Q: The target is the transcription elongation factor GreA/GreB N-terminal domain-containing protein.

Target sequence: MEEIRELTTLLESGIEEYEEQQKILQSERLKYIRLSMTDGFGKEEGDSKDSWLLHLKQLEDSLEVRVRALKRAVVELAESFKKVETEQ

Starting binder: MSMLELVRIFKDLLEQILEPLEEFDERYAEEESIVMYLLRKNIKFVKKAIKLAKKIEKKGEEEEARRARQ

Modelled complex:
């Protein structure tokens, strides 16, 4: 029971940090998009940045789905604890 | 849903999160950017959470086995 509480606390903290980091990642992605639009990149740099942006977007999409599922599971765990407490 | 089942769900979800993180890290292993720094922090965090989830899973399985013998 105590270890489950430790896991829940760890996950809540990590999810909050992840969501804050997503703001930084989005800002970095927008910077690269703006640089790509100004045509200031060389062709070689532009192609490399385009691959980086694509892979970063794919990562962000994959994480969003799974983190949403994780947040849902944390809510279910909290509801299970509340149920146990009220039945005592 | 039992606590053991919930812990297994957490473990599975965390492993599914770790997979794309490690794939991106491997692809850009030589990159030293703020993006990669944050990603590597998340990898360490997820691995720590998986380790704790596995510990809880093992303890839960041992407790069930103990009760079954009594």
């Amino acid at each position: 029971m105590e270890e489950i509480r430790e896991l829940t606390t760890l996950l809540e903290s990590g999810i909050e940090e992840y969501e804050e980091q997503q703001k930084i990642l989005q800002s970095e992605r927008l910077k690269y998009i703006r640089l790509s639009m100004t045509d200031g990149f060389g062709k070689e740099e532009g192609d490399s940045k385009d691959s980086w942006l694509l892979h970063l977007k794919q990562l962000e999409d994959s994480l969003e789905v799974r983190v949403r599922a994780l947040k849902r599971a944390v809510v279910e765990l909290a509801e299970s604890f509340k149920k146990v407490e009220t039945e005592q | 849903m039992s606590m053991l089942e919930l812990v297994r769900i957490f473990k599975d979800l965390l492993e599914q999160i770790l997979e794309p993180l490690e794939e991106f890290d491997e692809r850009y292993a030589e990159e030293e950017s703020i993006v990669m720094y944050l990603l590597r922090k998340n990898i360490k965090f997820v691995k720590k959470a998986i380790k704790l989830a596995k510990k809880i899973e093992k303890k839960g399985e041992e407790e069930e086995a103990r009760r079954a013998r009594q």

A: All structures and binding effects here are computed predictions, which only experiments could confirm.

Q: The first step mutates binder glycine 60 to leucine. What happens?

A: Predicted binding is about the same, so the starting binder remains the working design. Position 60 lies in the binder's second helix, where neither residue keeps a steady contact with the target.

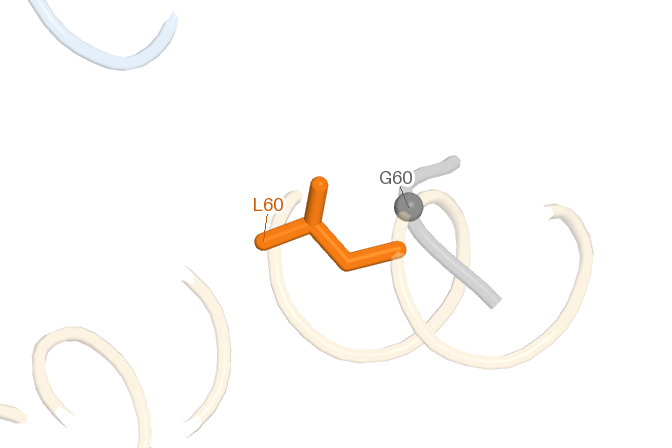
Glycine 60 to leucine, with no target residue near enough to draw; close-ups show the old side chain in gray, the new in orange and target residues in blue. Throughout, dashed lines are the polar contacts of just the one model drawn; some don't hold up in repeat predictions, and the text doesn't count them.

Q: What about arginine 27 to glutamate with asparagine 42 to aspartate?

A: The pair is predicted to diminish binding and is dropped. Beforehand, Arg27 in the binder's first helix rests against target His55, and Asn42 in its second hydrogen-bonds to target Gln21. The mutant cannot be placed reliably, so its contacts are unknown. Added negative charge may suit this acidic target poorly, but neither mutation can be singled out.

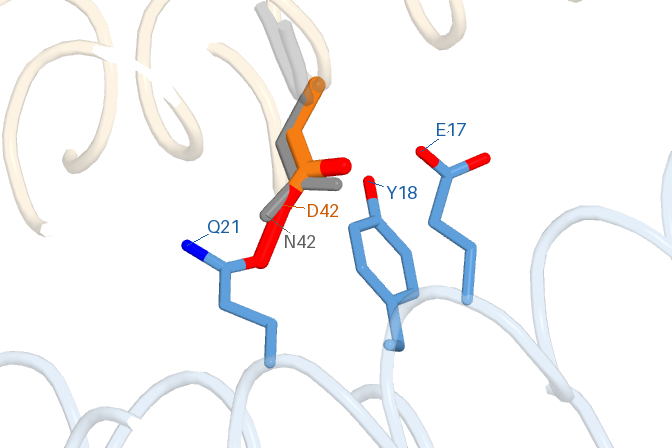
Asparagine 42 to aspartate, with target Glu17, Tyr18 and Gln21.

Q: And lysine 48 to isoleucine?

A: This leaves predicted binding essentially unchanged, and lysine stays. Binder Lys48 lies against target Leu10, which isoleucine only grazes, so the more hydrophobic side chain brings no closer fit.

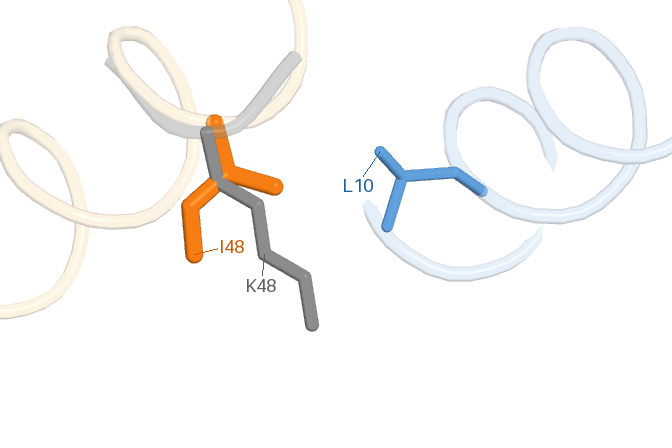
Lysine 48 to isoleucine, with target Leu10.

Q: How does proline 20 to leucine fare alongside alanine 53 to valine?

A: Predicted binding is stronger, and both enter the working design. In the binder's first helix, Pro20 only brushes target Leu59, Ser62 and Leu63, whereas leucine settles against target Ser62, Leu63 and Arg66. In the second helix, valine makes fuller contact with target Leu7 than alanine does. Both seem to fill spare room, and removing proline may also steady the helix, though their contributions cannot be separated.

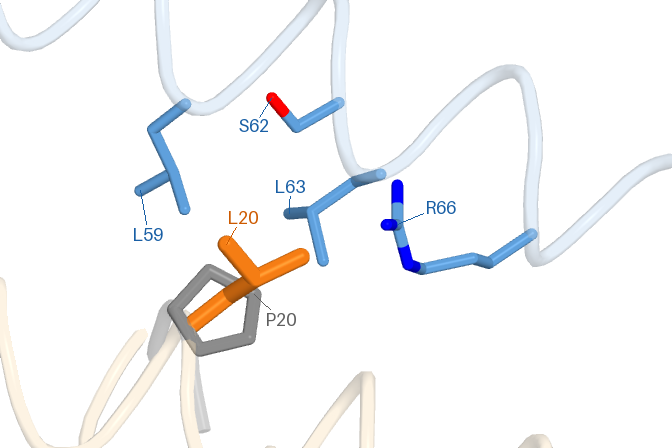
Proline 20 to leucine, with target Leu59, Ser62, Leu63 and Arg66.

Q: What comes of mutating leucine 20 to glutamate?

A: It is predicted to diminish binding, so leucine is retained. Glutamate forms a hydrogen bond to target Ser62 and a salt bridge with target Arg66, but gives up the contact with target Leu63. Those polar bonds probably fail to repay the lost hydrophobic packing and the cost of partly burying a charge.

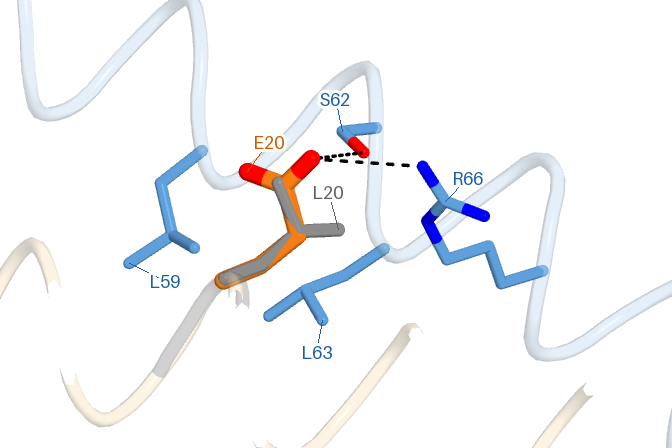
Leucine 20 to glutamate, with target Leu59, Ser62, Leu63 and Arg66.

Q: What does isoleucine 56 to valine do?

A: Predicted binding holds level, and the working design keeps isoleucine. From the binder's second helix, Ile56 meets target Glu3, Ile4 and Leu7. Valine, one carbon smaller, lets go of that leucine at no evident cost.

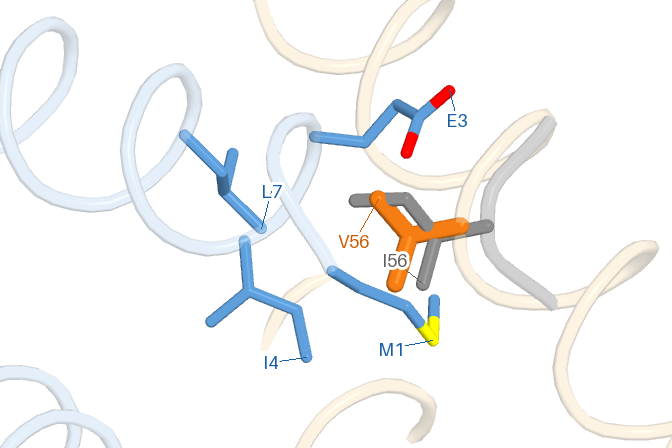
Isoleucine 56 to valine, with target Glu3, Ile4 and Leu7.

Q: The next step combines leucine 39 to valine with glycine 60 to leucine. What is the result?

A: Together they are predicted to boost binding, and both are carried forward. The contacts do not explain why: binder position 39, in the second helix, only skims target Leu59 with either side chain, and position 60 still has no steady partner. The neutral first step hints that valine matters more, but it is never tested alone.

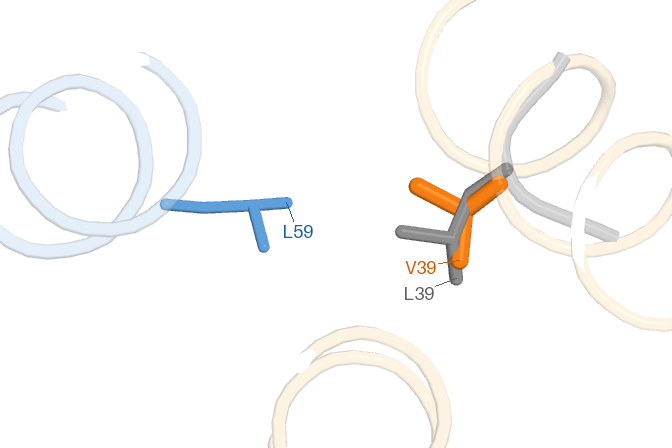
Leucine 39 to valine, with target Leu59.

Q: And phenylalanine 10 to leucine?

A: Predicted binding is stronger, so leucine joins the working design. Phe10, in the binder's first helix, sits in a hydrophobic patch of target Leu11, Leu70, Ala73, Val74 and Leu77. Leucine keeps only Leu11, Leu70 and Ala73 of that patch, but binder Val7 now reaches target Leu77, and binder Leu14 and Phe45 reach target Leu11. The smaller side chain may let its neighbours close in on the target.

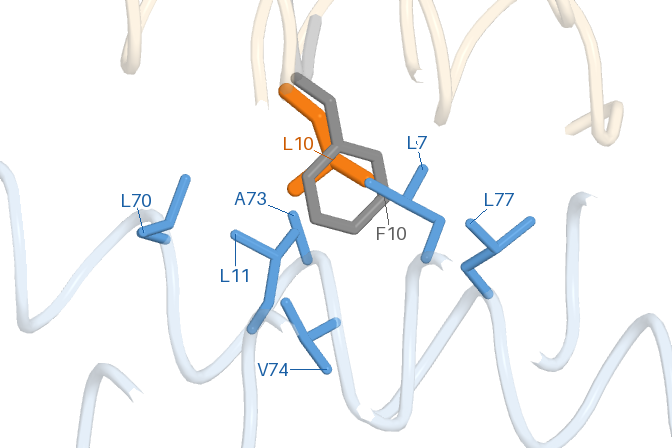
Phenylalanine 10 to leucine, with target Leu7, Leu11, Leu70, Ala73, Val74 and Leu77.

Q: What about methionine 3 to tryptophan with leucine 38 to serine?

A: There is little change in predicted binding, and neither is kept. Near the binder's amino terminus, tryptophan preserves methionine's contacts with target Ile4, Leu77, Ser80 and Phe81, adding target Val84 and a hydrogen bond to that serine. Binder Ser38 trades leucine's packing against target Gln21 and Ile24 for a hydrogen bond to the glutamine, and binder Val7 loses target Leu77. Gains and losses may cancel.

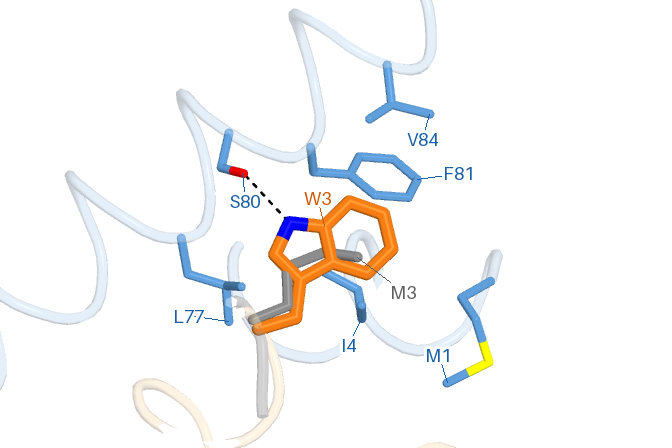
Methionine 3 to tryptophan, with target Ile4, Leu77, Ser80, Phe81 and Val84.

Q: How do leucine 6 to asparagine and phenylalanine 24 to asparagine turn out?

A: Predicted binding is weaker, and both first-helix mutations are set aside. Binder Phe24 nestles among target Trp52, His55, Leu56 and Leu59; asparagine hydrogen-bonds to the histidine but loses target Trp52 and Leu56. Binder Asn6 keeps target Leu77 but loses target Glu76. Small polar side chains probably cover these largely hydrophobic surfaces poorly, though either mutation could account for most of the loss.

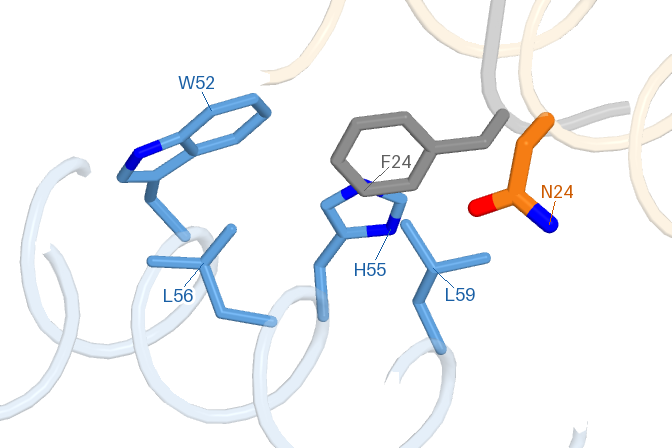
Phenylalanine 24 to asparagine, with target Trp52, His55, Leu56 and Leu59.

Q: What follows from isoleucine 34 to tyrosine?

A: Predicted binding hardly moves, so isoleucine stays. At the start of the binder's second helix, Ile34 touches target Glu28. Tyrosine leans on target Ile24 instead, while binder Leu38 loses that same partner, which looks like an even exchange.

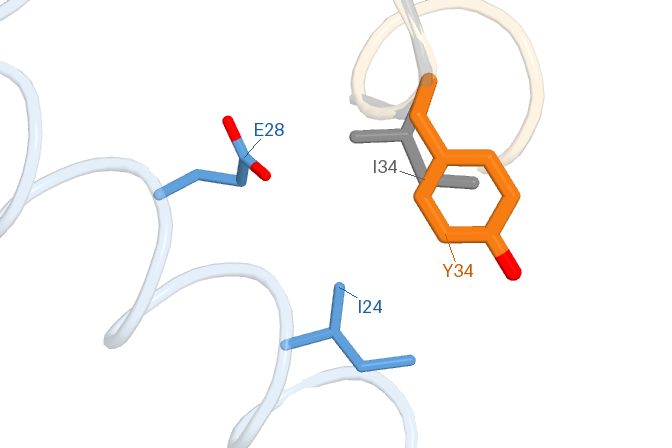
Isoleucine 34 to tyrosine, with target Ile24 and Glu28.

Q: And leucine 20 to methionine with glutamate 31 to glutamine?

A: The pair is neutral for predicted binding and is not adopted. Methionine keeps target Ser62 and Arg66 but not Leu63. In the binder's loop, Gln31 lies against target Trp52 as glutamate does, and binder Tyr28 gains hydrogen bonds to the backbone of target Ser51 and Trp52. These may offset the lost contact, and methionine, unlike glutamate at position 20, brings no charge to bury.

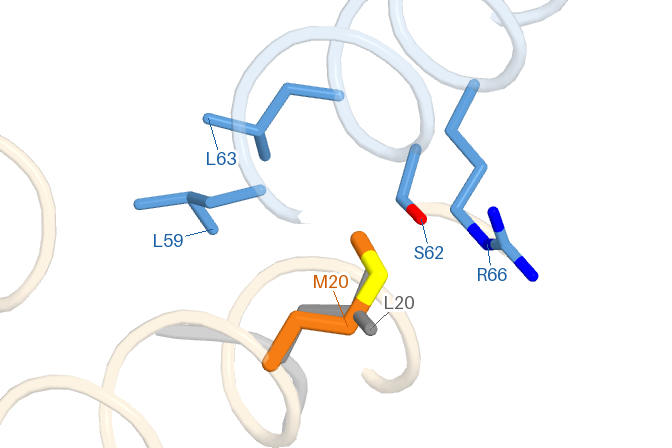
Leucine 20 to methionine, with target Leu59, Ser62, Leu63 and Arg66.

Q: What is the effect of methionine 3 to isoleucine plus leucine 38 to tyrosine?

A: Binding is predicted to stay much the same, leaving the working design as it is. Isoleucine holds target Leu77, Ser80 and Phe81 but loses target Ile4. Tyrosine covers target Gln21 and Ile24 just as leucine does, so its ring finds no new partner.

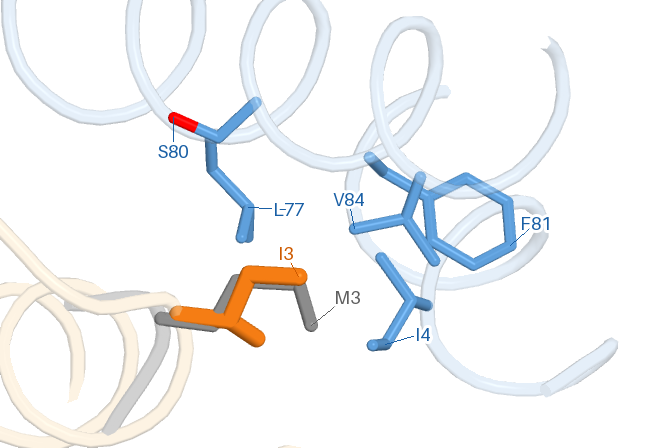
Methionine 3 to isoleucine, with target Ile4, Leu77, Ser80, Phe81 and Val84.

Q: How does isoleucine 56 to valine behave in the present working design?

A: Again predicted binding is about equal, and isoleucine remains. This time valine keeps target Glu3, Ile4 and Leu7, suggesting that either branched side chain is large enough for the site.

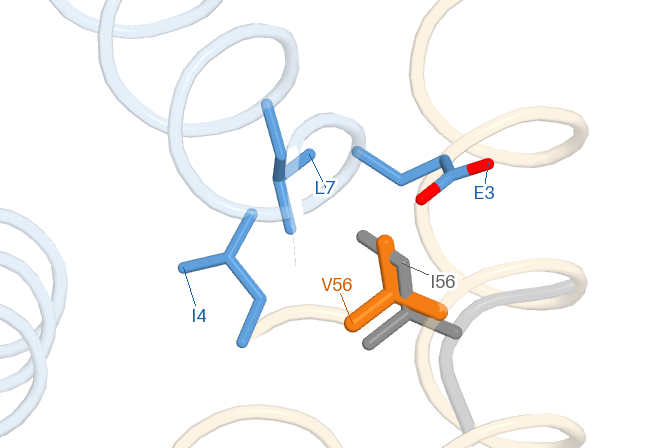
Isoleucine 56 to valine, with target Glu3, Ile4 and Leu7.

Q: What about leucine 10 to phenylalanine with glutamine 16 to glutamate?

A: Predicted binding is far weaker, and both are discarded. Phenylalanine regains target Val74 and Leu77, but binder Met3, Val7 and Leu14 lose target Phe81, Leu77 and Leu11, respectively. That fits the idea that the ring holds its neighbours away. Binder Glu16 replaces glutamine's hydrogen bond to target Arg66 with a salt bridge, which does not rescue the pair. The earlier single mutation implicates phenylalanine, while glutamate's share is unknown.

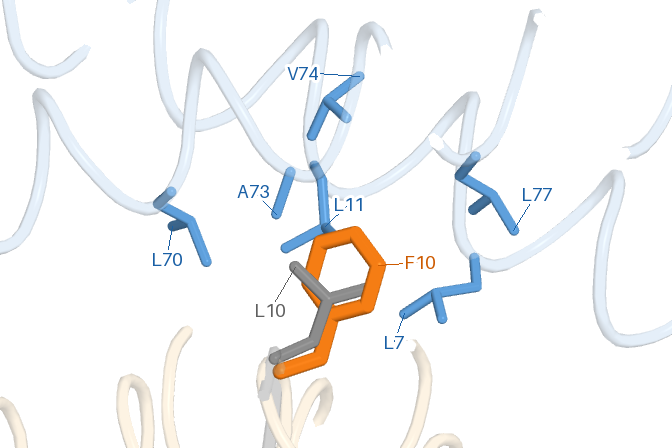
Leucine 10 to phenylalanine, with target Leu7, Leu11, Leu70, Ala73, Val74 and Leu77.

Q: And methionine 3 to leucine with methionine 36 to valine?

A: Predicted binding shows no real shift, so neither is carried forward. Binder Leu3 keeps target Ser80 and Phe81 and exchanges target Ile4 and Leu77 for Val84. The shorter binder Val36 loses methionine's contact with target Trp52. New contacts elsewhere may compensate, including binder Leu10 with target Leu77 and binder Ile34 with target Ile24.

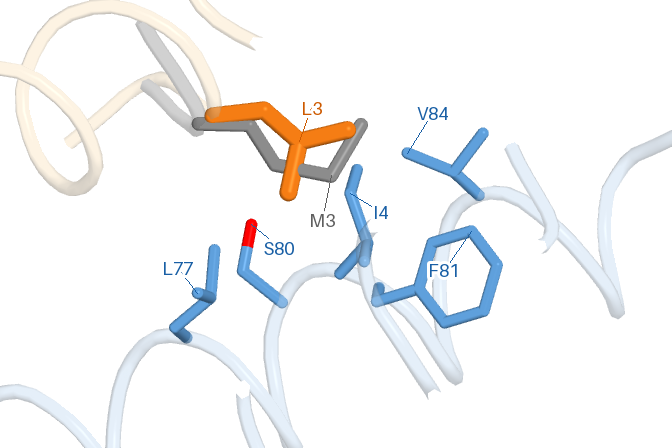
Methionine 3 to leucine, with target Ile4, Leu77, Ser80, Phe81 and Val84.

Q: Which design is best overall?

A: It combines phenylalanine 10 to leucine, proline 20 to leucine, leucine 39 to valine, alanine 53 to valine and glycine 60 to leucine. Its predicted binding is far stronger than the starting binder's, and its interface is modelled with confidence.

Final binder: MSMLELVRILKDLLEQILELLEEFDERYAEEESIVMYLVRKNIKFVKKAIKLVKKIEKKLEEEEARRARQ

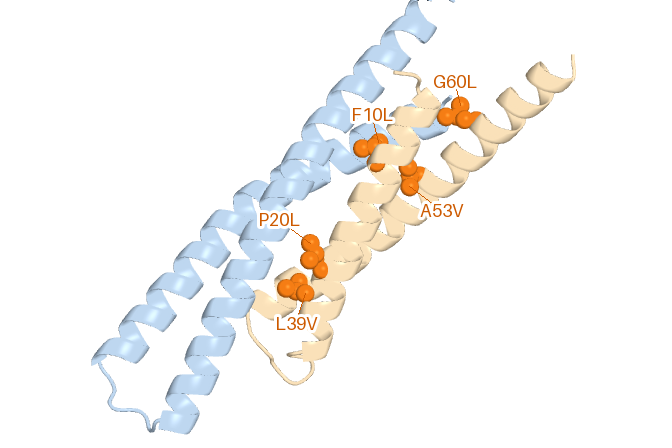
The final complex, with the target pale blue, the binder pale orange and side chains that differ from the start as orange spheres.

Q: What does this target want from a binder?

A: The predictions favor hydrophobic side chains sized to fit the target's helices. On the binder's first helix, that means leucine over phenylalanine at position 10, facing target Leu11, Leu70 and Ala73, and leucine or perhaps methionine at 20, beside target Ser62 and Arg66. Binder Phe24 covers the patch around target Trp52 and Leu56, and binder Leu6 meets target Leu77. On the second helix, valine at 53, against target Leu7, and valine at 39 are favored, each only as part of a pair.

The best design also retains polar links from binder Gln16, Arg27 and Asn42 to target Arg66, His55 and Gln21, respectively. Binder positions 3, 34, 38, 48 and 56 appear tolerant of the replacements tried.

The predictions disfavor glutamate at binder position 20, acidic residues at 27 and 42 together, asparagines at 6 and 24 together, and especially phenylalanine at 10 with glutamate at 16. They favor keeping a snug hydrophobic fit over trading it for a new hydrogen bond or salt bridge.